User: The target is a DUF397 domain-containing protein from Streptomyces.

Target sequence: MIKWENGMAADQIAGARWQKATASDAVNDCVEVARLSENEFAIRNSRHPEGPALIYTRSEWEAFVDGASKGEFNDMTV

Starting binder: SNFGYDLDAMPPELRAMMEDLFAIHRAIARIGEGKMSPAQRKEFDAYIEKQLKGIIAFYNREKAAAQ

A model of the two together, with the target as the first chain:
């Protein structure tokens, strides 16, 4: 059983492949996302890779992150 | 917005974690500006507040374990 919690250090999440959000890259406040499993996603502040990670379920991800980004992170299904 | 939290009353490490979450919230809100319905924005803000509570709980558990 893999258990990731909100607040754990993002750089300690084994196997995470972080991808920077292209739209946010135009400003200093940038987020990076990683797909941890079929149903779990992580978000971090790209300026603080040692900072806390936020853990999302797929349904939470789809309900508001996808809506907000207009599909910027659709590639995360890979 | 800091969702009503008094960051100056928090230990420095907790404050730093909260500030990182606020930065994530601001970045996603900017990406979604003009694209989210009012209902979607309300759900997003509620989710972030849930995560703020989760970070505080995480910090408190780690502090208790260190004692």
């Amino acid at each position: 059983m893999i258990k990731w919690e909100n607040g754990m250090a993002a750089d300690q999440i084994a196997g995470a492949r972080w991808q920077k959000a292209t739209a946010s890259d135009a400003v200093n406040d940038c987020v990076e996302v990683a797909r941890l499993s079929e149903n779990e996603f992580a978000i971090r502040n790209s300026r603080h890779p040692e900072g806390p990670a936020l853990i999302y379920t797929r349904s939470e991800w789809e309900a508001f992150v996808d809506g907000a980004s207009k599909g910027e992170f659709n590639d995360m299904t890979v | 917005s800091n969702f009503g939290y008094d960051l100056d009353a928090m230990p420095p490490e907790l404050r730093a974690m909260m500030e990182d979450l606020f930065a994530i919230h601001r970045a996603i809100a900017r990406i979604g500006e003009g694209k989210m319905s009012p209902a979607q924005r309300k759900e997003f803000d509620a989710y972030i507040e849930k995560q703020l509570k989760g970070i505080i709980a995480f910090y408190n558990r780690e502090k208790a374990a260190a004692q």

Expert: All structures and outcomes here are computed predictions, untested by experiment.

User: The first round is D20H, in the binder's first helix. Does it bind less well than the start?

Expert: Yes, it is predicted to bind less well. Neither version is placed reliably on the target, so contacts cannot explain why.

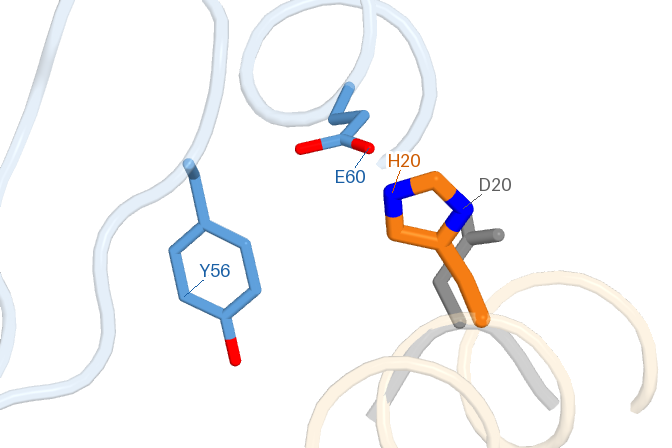
D20H near target Tyr56 and Glu60, with the old binder overlaid on the new pose, the old side chain gray, the new orange and target residues blue. In every panel, a dashed line is a polar contact in that particular model; some don't hold up in repeat predictions, and the text doesn't count them.

User: I'm deciding whether to order R30F, also in helix 1. Is it better or worse?

Expert: Worse; predicted binding drops. There is still no dependable pose to interpret, and the start remains the baseline.

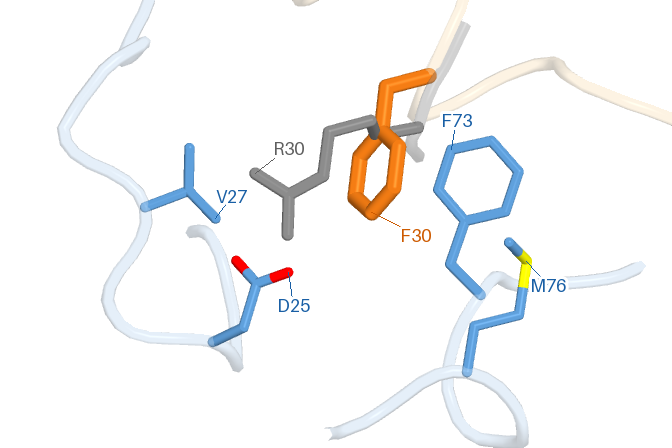
R30F with target Asp25, Val27, Phe73 and Met76.

User: Suppose G32L/E43R is introduced, one mutation in each helix. What happens?

Expert: Binding is expected to improve, making this the baseline. The binder now has a defined pose: Leu32 rests against target Trp61 and Val65, while Arg43 grazes target Ala63 and Phe64. Leucine may supply a hydrophobic anchor and steady the helix, though the two mutations are not separated.

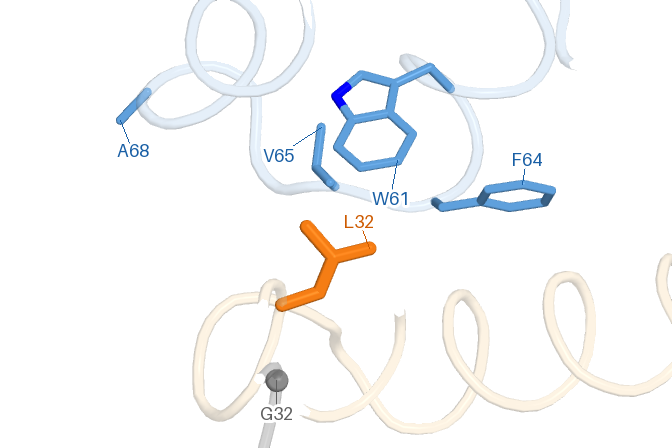
G32L with target Trp61, Phe64, Val65 and Ala68.

User: Binder Arg30 lies against target Ala26, and Met36, in the binder's loop, against target Phe64. Does R30H/M36Y do anything?

Expert: Yes, it weakens predicted binding, and the pose becomes uncertain. A rigid tyrosine may fit poorly where methionine can flex, but either mutation could be responsible.

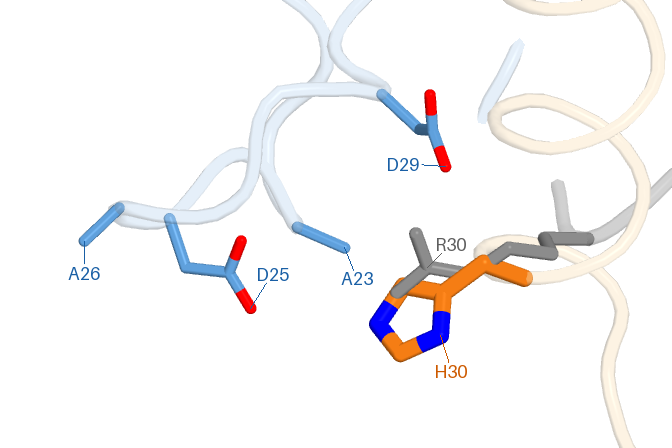
R30H with target Ala23, Asp25, Ala26 and Asp29.

User: Ile48, in binder helix 2, only brushes target Leu54. Does I48F bind less well than the baseline?

Expert: No, it is predicted to bind far better and is carried forward. Phe48 packs against Leu54, probably because the larger ring spans a gap that isoleucine leaves. Binder Gln51 also gains a hydrogen bond to the backbone of target Ile55, while binder Met17 leaves target Pro52.

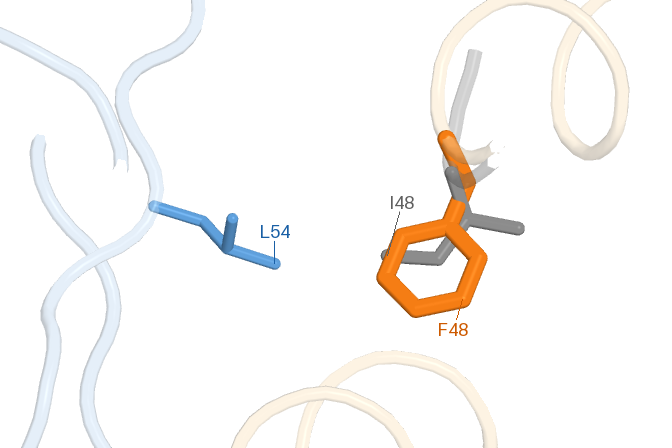
I48F with target Leu54.

User: Binder Asp20 hydrogen-bonds to target Asn45 and His48, and binder Met36 touches target Phe64. Would D20H/M36I be a better or worse one to order?

Expert: Far worse; computed binding drops sharply. His20 still lies against target His48 and Pro52 but makes neither hydrogen bond, and Ile36 leaves Phe64, only skimming target Ser69. The salt bridge from binder Arg30 to target Asp29 also goes. Losses at both mutated sites plausibly contribute.

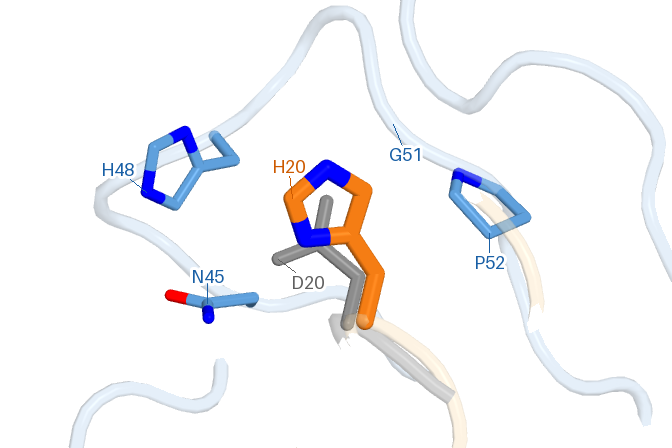
D20H with target Asn45, His48, Gly51 and Pro52.

User: Binder Arg43 now leans on target Phe64. What happens with R43M?

Expert: Probably little change in modelled binding, so Arg43 stays. Met43 covers target Ala63 and Phe64, suggesting that a long nonpolar side chain serves as well here as a positive one.

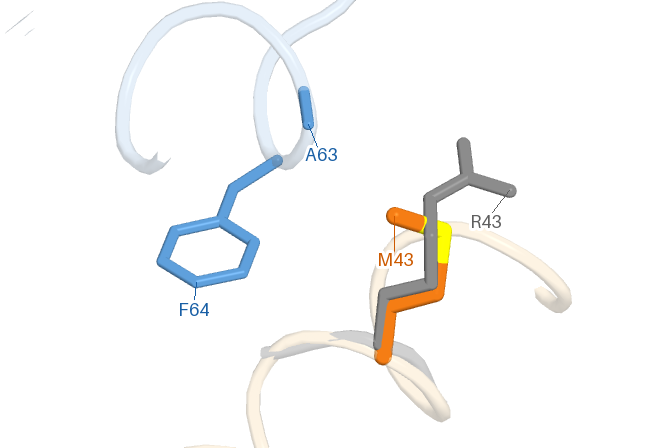
R43M with target Ala63 and Phe64.

User: Leu21, in binder helix 1, contacts target Pro52 and Leu54. Does L21A do anything at all?

Expert: Yes, it strengthens predicted binding and joins the baseline. Ala21 hardly reaches Leu54, but contacts shift elsewhere: binder Met17 meets target Gly7, binder Phe58 meets target Glu5, and binder Gln40 trades packing on target Val65 for a hydrogen bond to Asp66. The smaller residue may let the helices settle more comfortably.

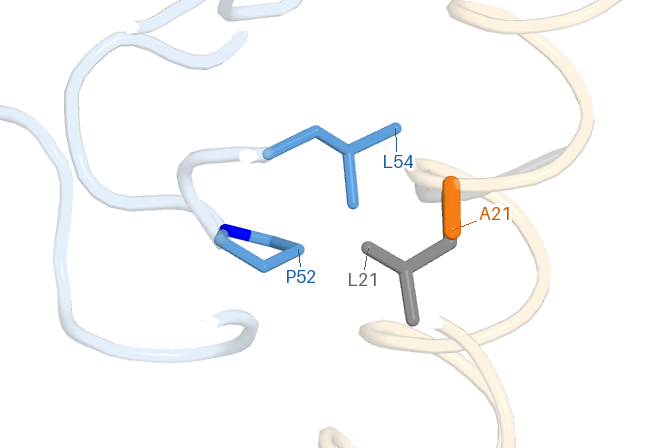
L21A with target Pro52 and Leu54.

User: Arg61, in binder helix 2, forms a salt bridge with target Glu5. Does R61H bind less well?

Expert: No, about as well in the prediction, and the baseline stands. His61 has no lasting target contact, so the bridge seems to add little.

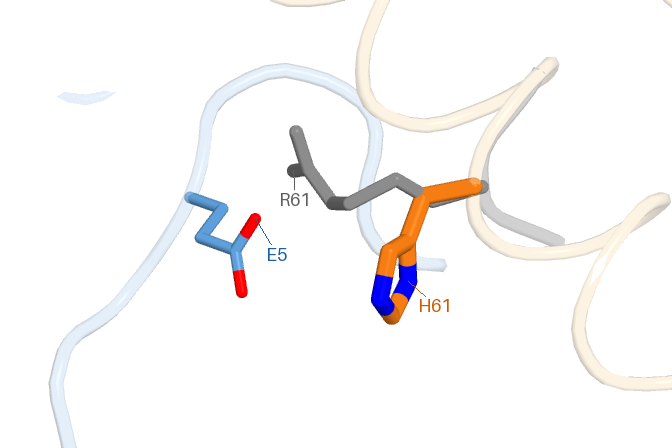
R61H with target Glu5.

User: In binder helix 2, Gln40 touches target Phe64 and Asp66, while Phe58 covers target Glu5, Gly7 and Met8. If I order Q40A/F58I, is it better or worse?

Expert: Neither; predicted binding is about the same, and the pair is not kept. Ala40 retains Phe64 without the Asp66 hydrogen bond, and Ile58 covers the same loop residues, so an aromatic ring appears unnecessary there.

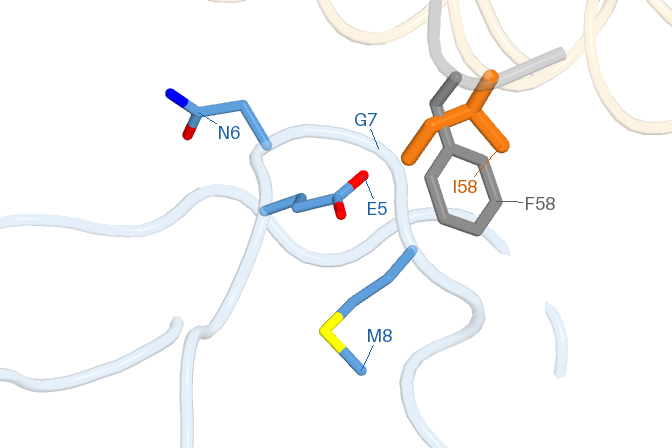
F58I with target Glu5, Asn6, Gly7 and Met8.

User: Suppose those same residues change through Q40A/F58R instead?

Expert: Again, little change is expected, and the baseline holds. Ala40 stays on target Phe64, while Arg58 lies along target Gly7 and Met8 and forms a salt bridge with Glu5. That loop seems to tolerate quite different side chains.

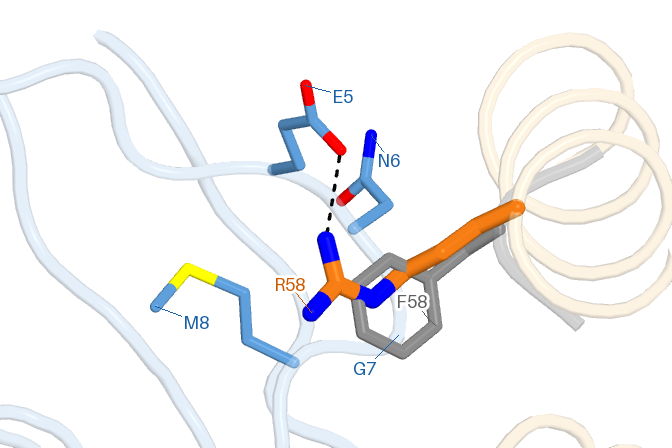
F58R with target Glu5, Asn6, Gly7 and Met8.

User: Met17, in binder helix 1, touches target Gly7 and Pro52. Does M17Q do anything?

Expert: Not really; it is predicted to be neutral, so Met17 stays. Gln17 keeps Pro52 but loses Gly7, which suggests that the Gly7 contact is dispensable.

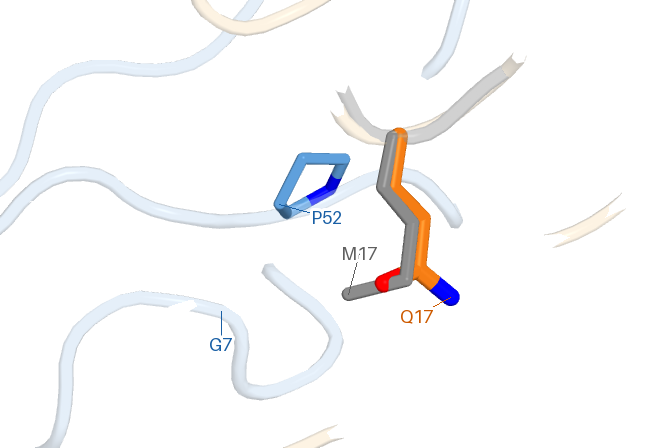
M17Q with target Gly7 and Pro52.

User: Binder Asp20 bonds to target Asn45 and His48, while binder Arg30 now just grazes target Asp29. Does D20N/R30P bind less well?

Expert: Yes, less well by prediction. Asn20 keeps the hydrogen bond to Asn45 but loses the one to His48, and Pro30 makes no stable contact. Histidine may prefer a charged partner, and proline may distort helix 1; this round cannot distinguish the two.

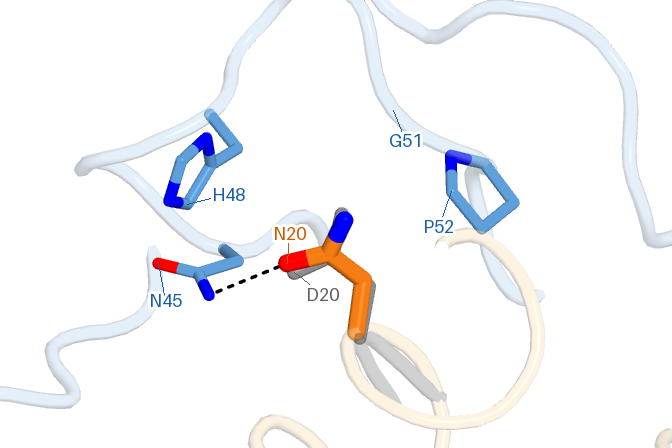
D20N with target Asn45, His48, Gly51 and Pro52.

User: Ala23, in binder helix 1, scarcely reaches target Asn45. Is A23N a better or worse choice to order?

Expert: Neither; computed binding is about the same, and Ala23 stays. Asn23 also only brushes Asn45, its amide apparently finding no useful partner.

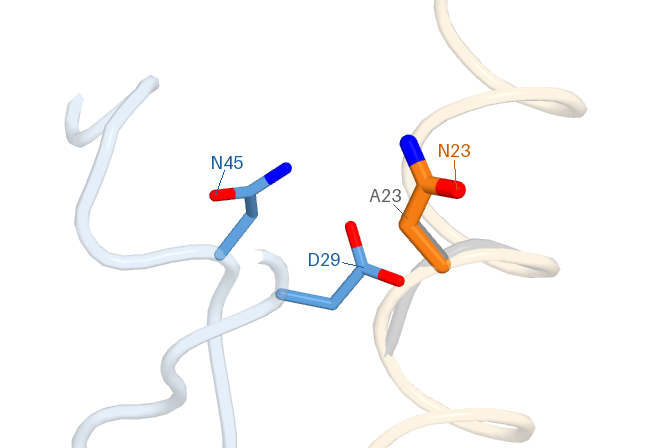
A23N with target Asp29 and Asn45.

User: The binder's own Ile55, in helix 2, rests on target Asn6. What would I55E do?

Expert: It would be expected to weaken binding greatly. No reliable pose remains, so the reason is an inference: glutamate may put a poorly compensated charge where a hydrophobic side chain fits.

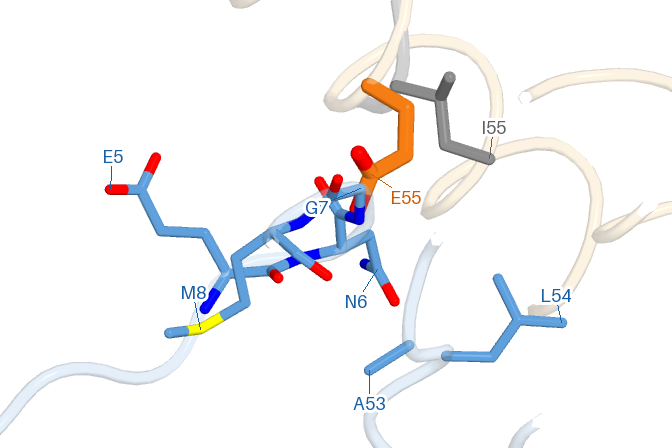
I55E overlaid on the earlier pose, with target Glu5 to Met8, Ala53 and Leu54.

User: Tyr47, in binder helix 2, contacts target Tyr56, Glu60 and Phe64 and hydrogen-bonds to the backbone of target Ile55. Binder Arg61 pairs with target Glu5. Does Y47I/R61K do anything?

Expert: Yes, it strengthens predicted binding and becomes the baseline. Ile47 keeps the packing without the hydrogen bond, and Lys61 keeps the salt bridge. Binder Lys50 gains a bridge to target Glu60, and binder Leu32 moves from target Trp61 and Val65 to Phe64. The compact isoleucine may allow a closer fit, but neither mutation can be credited alone.

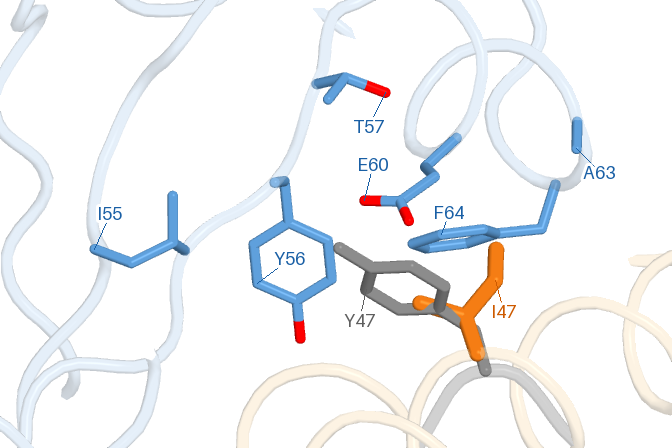
Y47I with target Ile55, Tyr56, Glu60 and Phe64.

User: Which design is best overall, and what does this target want?

Expert: The best carries L21A/G32L/E43R/Y47I/I48F/R61K. It has a confidently modelled interface and is predicted to bind far better than the start.

Final binder: SNFGYDLDAMPPELRAMMEDAFAIHRAIARILEGKMSPAQRKRFDAIFEKQLKGIIAFYNKEKAAAQ

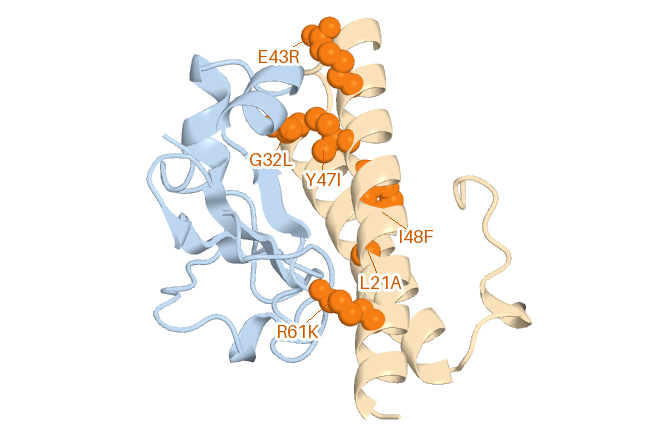
The final complex, with the target pale blue, the binder pale orange and side chains that differ from the start as orange spheres.

The predictions favor a broad hydrophobic face. Binder Phe48 and Ile24 meet target Leu54, binder Ile28 and Ile47 meet target Tyr56, and binder Ile31 and Leu32 meet target Phe73. Binder Leu32, Met36, Phe44 and Ile47 gather around target Phe64. Size matters locally: an aromatic ring suits binder position 48, while alanine does better than leucine at 21.

Among polar contacts, they favor keeping binder Asp20 against target Asn45 and His48, and binder Gln51 against the backbone of target Ile55, though neither contribution is isolated. Binder Lys35, Lys50 and Lys61 pair with target Glu72, Glu60 and Glu5 respectively, but the last bridge seems optional. Binder positions 17, 23, 40, 43 and 58 also allow some variation.

Above all, the predictions favor keeping isoleucine rather than glutamate at binder position 55. They also argue against replacing binder Asp20, Arg30 or Met36, although much of that evidence comes from paired mutations.